Mutating a minibinder against an OmpR family regulator

The target is a DNA-binding response regulator of the OmpR family from Mucilaginibacter, possibly just one domain of the full protein.

Target sequence: MNKKIFIVEDDADLSEAIQLILKGEGYQTAASLDKNSIKGVILHMPDLVLVDNKLKDGLGSELCVAIKNHPLTSHIPVILISGYANLSAIARECGADDYLNKPFEMSELIETVGNHLKHLV

Starting binder, 93 residues: MILEEIENFRILLKRLLKNAKNEEIRKVVLRIKLMFMTYKSQYDEDSDDKEIKEFLIRFRAHVRRSFASVPKSDDMKEVQKQIDEQLDKIINA

The site on the target combines a helical face (D13, L14, A17, L20 and I21) with a loop running from K102 to E105 and the adjoining M106. It is largely nonpolar, with charged side chains at its edges. The binder meets it mainly through its second helix, from L30 to Q42. Binder R10 adds a salt bridge to target D13, and binder H62 a hydrogen bond to target E105.

All structures and binding effects here are computed estimates that no experiment has tested. Each candidate is made from the working design, the best so far, and compared with it.

1. R10→E + M37→I is predicted to bind more weakly. Binder R10, on the first helix, pairs with target D13, and glutamate replaces that attraction with two neighboring negative charges. Isoleucine at 37 reaches target D13 and L14 just as methionine does, while binder K33 loses contact with target A17. Charge repulsion is the likeliest cause, though the two mutations are not tested apart.

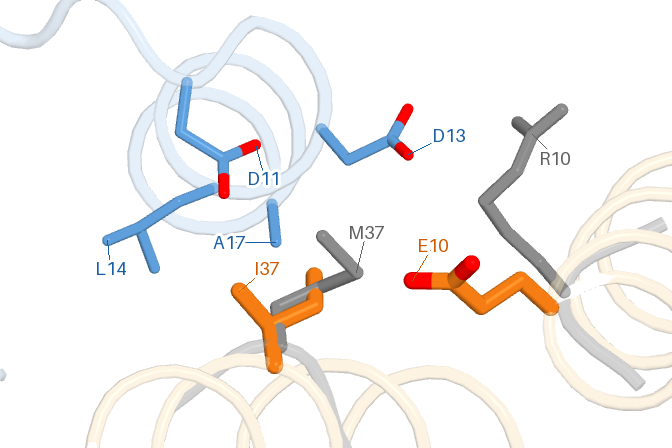
R10→E and M37→I near target D11, D13, L14 and A17, with old side chains in gray, new ones in orange and target residues in blue. Dashes in these pictures mark polar contacts in a single prediction; only those that persist from model to model count as bonds in the text.

2. T38→L is expected to be a weaker binder. Binder T38 lies against target K102, P103 and F104. Leucine keeps all three and reaches target L14 too, but binder L30 slips off target A17. The larger side chain may shift the helix, and it lacks threonine's hydroxyl. An added nonpolar contact need not mean a better fit.

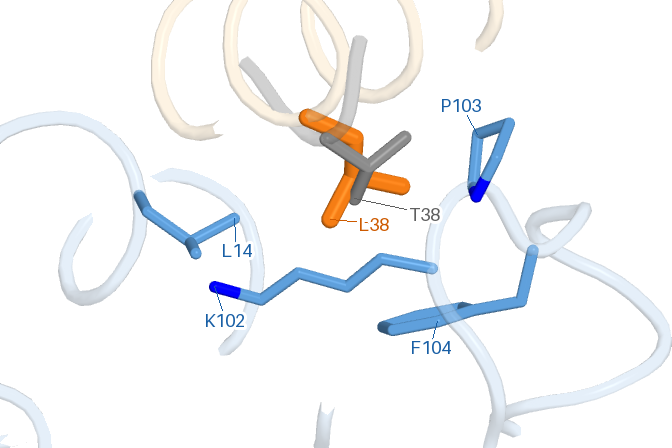
T38→L with target L14, K102, P103 and F104.

3. L34→F + L56→M leaves predicted binding about the same. Binder L34 sits among target I21, F104 and M106, and phenylalanine extends that reach to A17, I18, E105 and L109. Position 56, on the third helix, has no lasting contact either way. Elsewhere, binder K40 and D44 form salt bridges with target D13 and K54, respectively, but binder L30 loses target A17 and L20, and binder K33 loses A17. Gains and losses may cancel, and the starting sequence remains the working design.

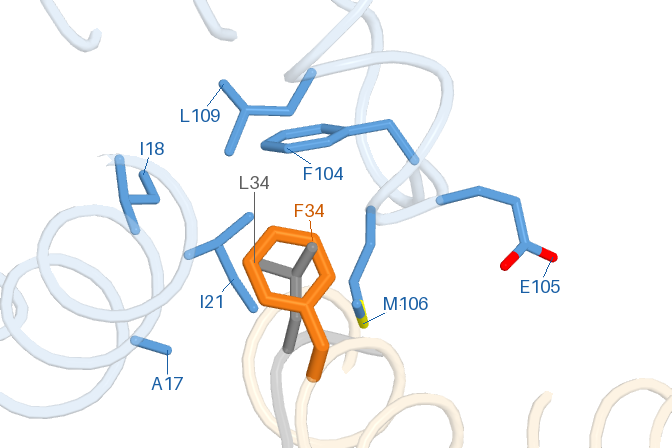
L34→F among target A17, I18, I21, F104, E105, M106 and L109.

4. With L34→Y + M35→I, predicted binding is far weaker. The model can no longer place the binder reliably, so there are no new contacts to read. Tyrosine would bring a hydroxyl into the nonpolar patch that accepts phenylalanine, and isoleucine would put a stiffer, branched side chain where binder M35 meets target E105. Either could be responsible.

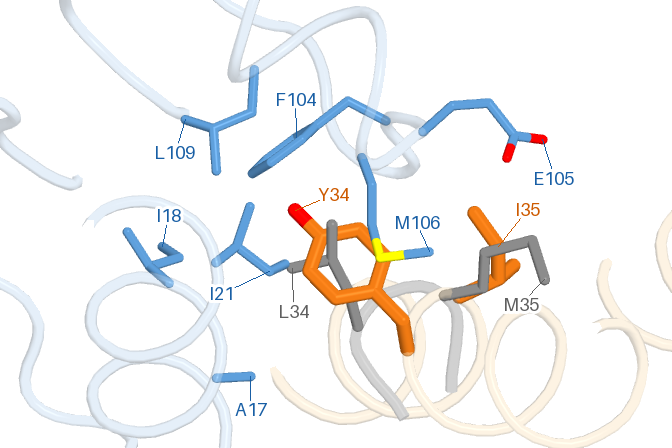
L34→Y and M35→I with target A17, I18, I21, F104, E105, M106 and L109.

5. L34→N + H62→E is expected to be a much weaker binder. Its position on the target is also uncertain. Asparagine would offer a small polar amide to target I21, F104 and M106, while glutamate would turn the binder's hydrogen bond with target E105 into a meeting of like charges. Both are plausible penalties, and the pair cannot show which matters more.

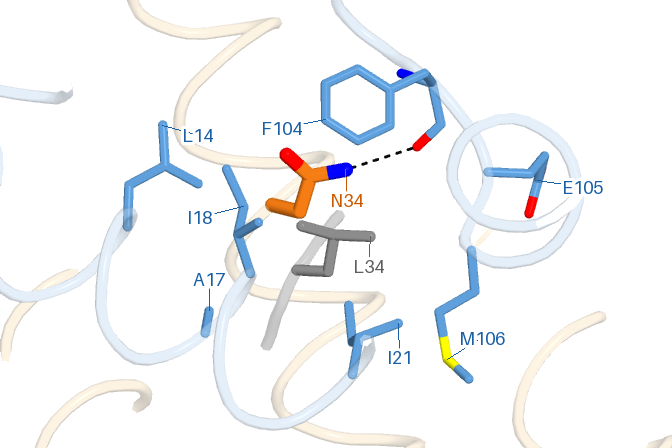
L34→N with target L14, A17, I18, I21, F104, E105 and M106.

6. L30→K + T38→V is predicted to bind far more weakly, with no dependable bound arrangement. Lysine brings a charge to where binder L30 covers target A17, L20 and I21. Valine keeps the shape of binder T38 but swaps its hydroxyl for a methyl beside the target loop. Disturbing two parts of the contact helix at once may be more than the interface tolerates.

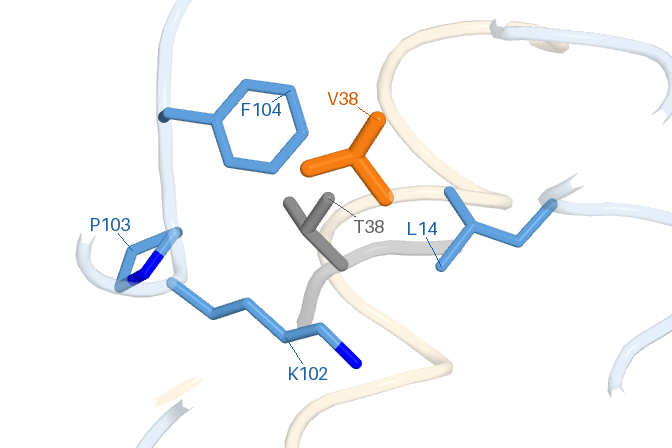
T38→V beside target L14, K102, P103 and F104.

7. S41→T is predicted to bind more tightly. Binder S41, near the end of the second helix, simply rests against target K102. Threonine hydrogen-bonds to that lysine and also touches target D11. Binder Q42 gains contact with target K102, although binder K33 loses target A17. The extra methyl probably fills a little space and holds the hydroxyl in a useful orientation. This candidate becomes the working design.

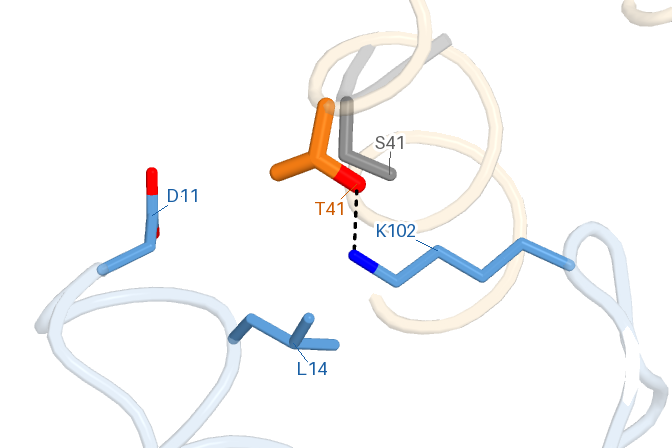
S41→T with target D11, L14 and K102.

8. I6→V + R26→Y is expected to be a stronger binder. Position 6, on the first helix, stays clear of the target. Arginine at 26 has no consistent partner, whereas tyrosine grazes target L20, and binder T41 now reaches target L14. An aromatic ring may suit this nonpolar edge, but such a light contact is a thin explanation and valine could also contribute. Both mutations are carried forward.

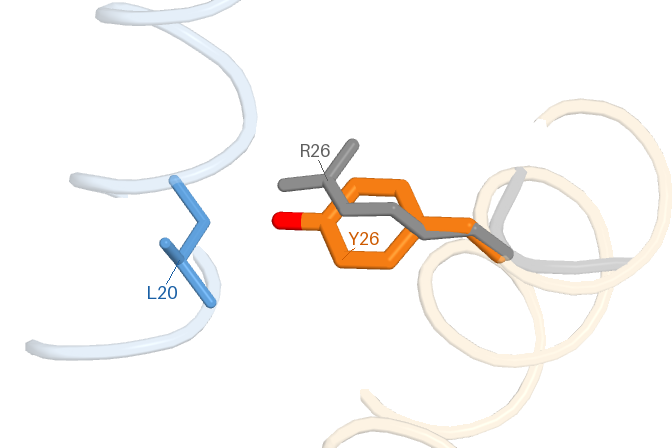
R26→Y beside target L20.

9. For K40→R + Q42→M, the prediction is tighter binding. Neither lysine nor arginine at 40 holds a steady contact with the target. Binder Q42 touches target G83 and K102 in the working design, and methionine keeps only K102. Binder K33 also gives up a salt bridge with target D13. Methionine might suit the hydrocarbon stem of target K102, but the contacts do not account for the gain. The working design takes on both mutations.

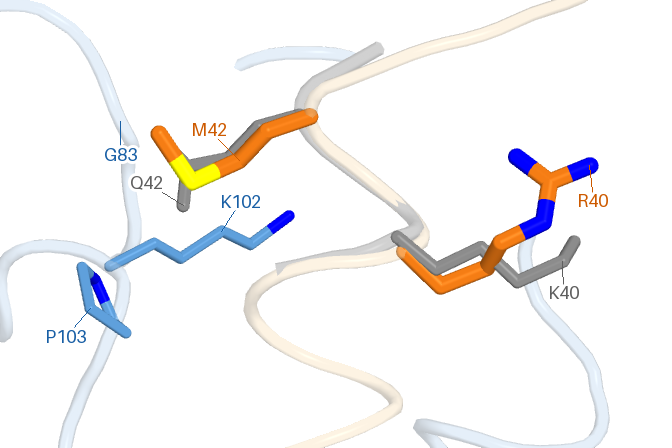
K40→R and Q42→M with target G83, K102 and P103.

10. T38→I is predicted to bind much more weakly. Isoleucine meets the same target K102, P103 and F104 as threonine. Farther along the helix, however, binder L30 loses target A17 and M106, and binder K33 loses a salt bridge with target E16. Leucine, valine and isoleucine all remove the hydroxyl at 38, which suggests that this group matters. The two larger residues may also push the helix out of place.

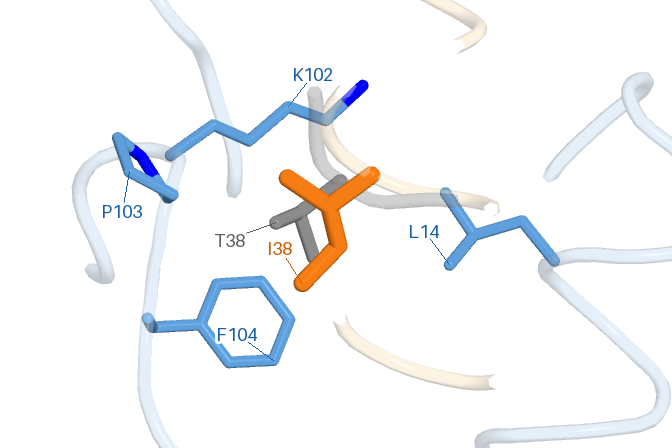
T38→I with target L14, K102, P103 and F104.

11. A weaker binder is expected from M35→L. In the working design, binder M35 lies along target P103, F104 and E105, but leucine only brushes them. New contacts appear, including binder L34 with target A17, binder M42 with target P103 and a hydrogen bond from binder T38 to the target F104 backbone, yet they do not appear to compensate. Methionine's long, flexible chain probably follows this loop better than a branched one.

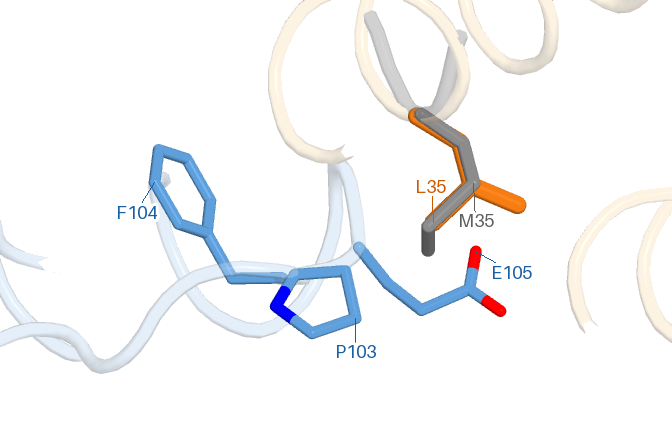
M35→L beside target P103, F104 and E105.

12. T38→I + Y43→L is expected to be a far weaker binder. Position 43, in a binder loop, has no stable target contact before or after. Isoleucine again keeps the neighbors of T38, and binder M42 gains target P103. However, binder L30 loses target A17, and the salt bridges from binder K14 to target D13 and binder K33 to target E16 disappear. T38→I causes a large predicted loss alone, so it is probably the main cause here.

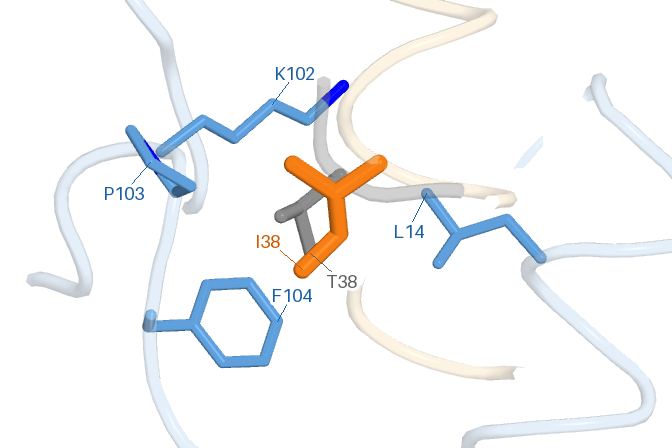
T38→I against target L14, K102, P103 and F104.

13. L30→V + L34→V sharply weakens predicted binding. The model finds no convincing placement for this candidate. The two binder leucines together cover target A17, L20, I21, F104 and M106. Valine is also nonpolar, but it is shorter and less favorable in a helix, so the pair may leave this patch underfilled. Their separate effects are unknown.

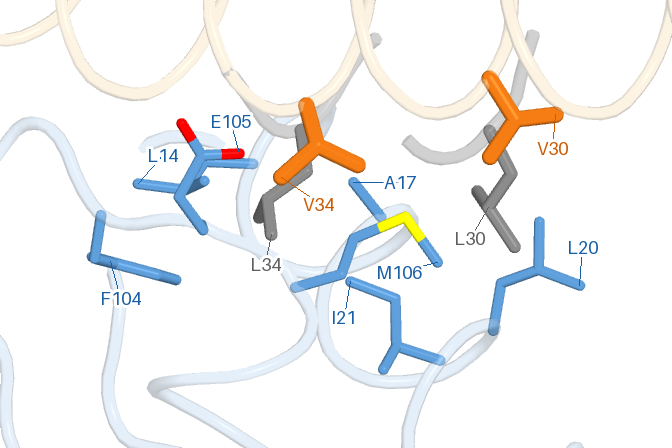
L30→V and L34→V with target L14, A17, L20, I21, F104, E105 and M106.

14. K27→R is predicted to bind about as tightly as the working design. Binder K27 skims target M106 at the edge of the site, and arginine skims both M106 and E25. The positive charge is preserved and no firm interaction forms, which fits the neutral result. Lysine stays.

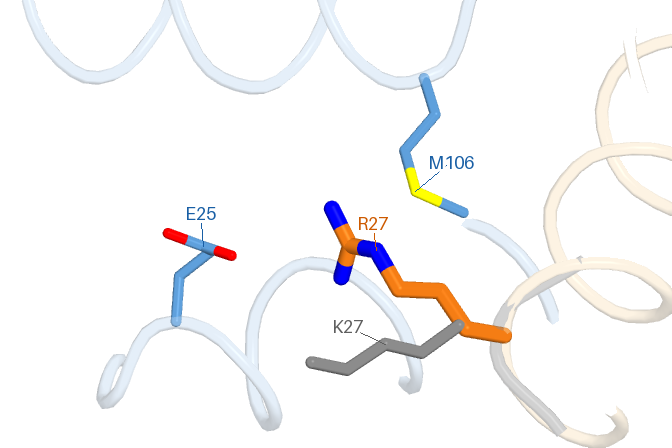
K27→R near target E25 and M106.

15. Q86→A is predicted to bind more weakly. This position is on the binder's fourth helix, and neither side chain engages the target, so the contacts offer no explanation. An indirect effect on the binder's fold is possible.

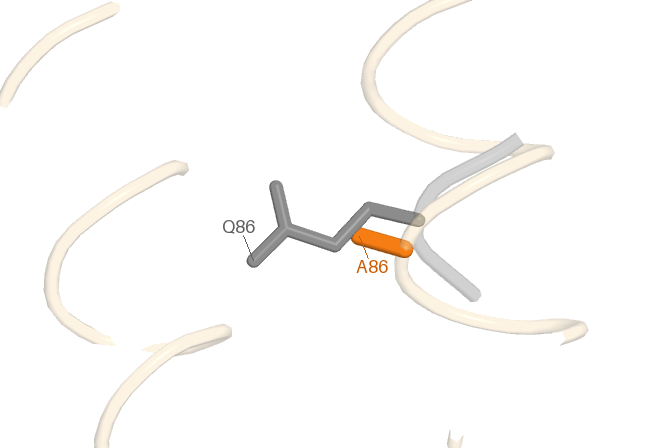
Q86→A, with no target residue close enough to be drawn.

16. L30→K + K33→L is expected to be a weaker binder. Lysine at 30 still lies against target L20, I21 and M106, presumably through its hydrocarbon stem, but loses A17. Leucine at 33 gives up the salt bridge to target E16 and finds no replacement. Binder K14 switches from target D13 to E16, and binder R31 leaves target M106. The swap seems to put charge and nonpolar surface where each is less useful. Because the binder stays docked here, L30→K alone may not explain candidate 6.

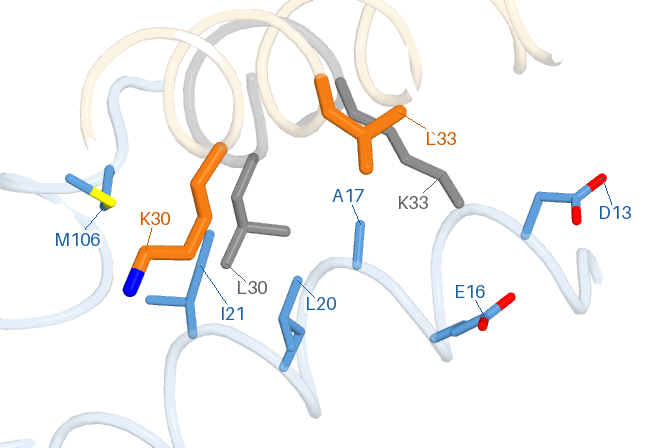
L30→K and K33→L with target D13, E16, A17, L20, I21 and M106.

The best design overall is candidate 9, which carries I6→V + R26→Y + K40→R + S41→T + Q42→M. It is predicted to bind far more tightly than the starting sequence, and its interface is modeled with confidence.

Final binder: MILEEVENFRILLKRLLKNAKNEEIYKVVLRIKLMFMTYRTMYDEDSDDKEIKEFLIRFRAHVRRSFASVPKSDDMKEVQKQIDEQLDKIINA

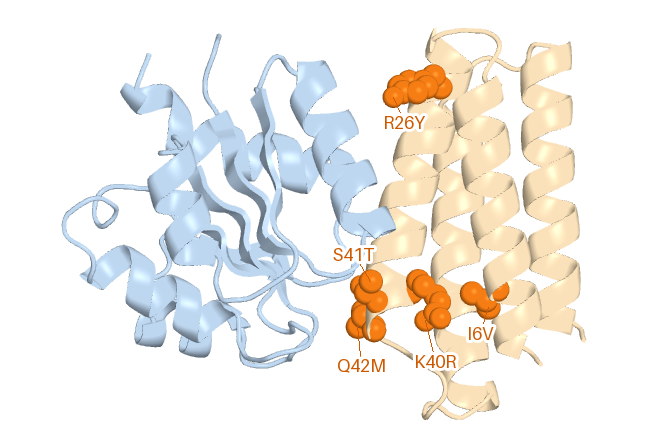
The final complex, with the target in pale blue, the binder in pale orange and side chains that differ from the start as orange spheres.

For this target, the predictions favor a helix that lays sizable nonpolar side chains across A17, L20, I21, F104 and M106. Leucines at binder positions 30 and 34 do this, and phenylalanine appears tolerated at 34. Candidates with shorter or more polar residues there fare worse, although each carries two mutations. Binder M37 covers target D13 and L14.

Along the target's K102–E105 loop, the predictions favor flexible methionine at binder position 35 and small hydroxyl-bearing residues at 38 and 41. Threonine outperforms leucine and isoleucine at 38, and at 41 it hydrogen-bonds to target K102. Binder Y39 and M42 complete this side. M42 and Y26 each belong to a favorable pair, so their individual value is uncertain.

At the acidic rim, the models favor positive charge, with binder R10 and K14 facing target D13 and binder K33 facing target E16. They argue against acidic side chains opposite target D13 or E105, shrinking both central leucines, and replacing binder T38 with a purely nonpolar residue.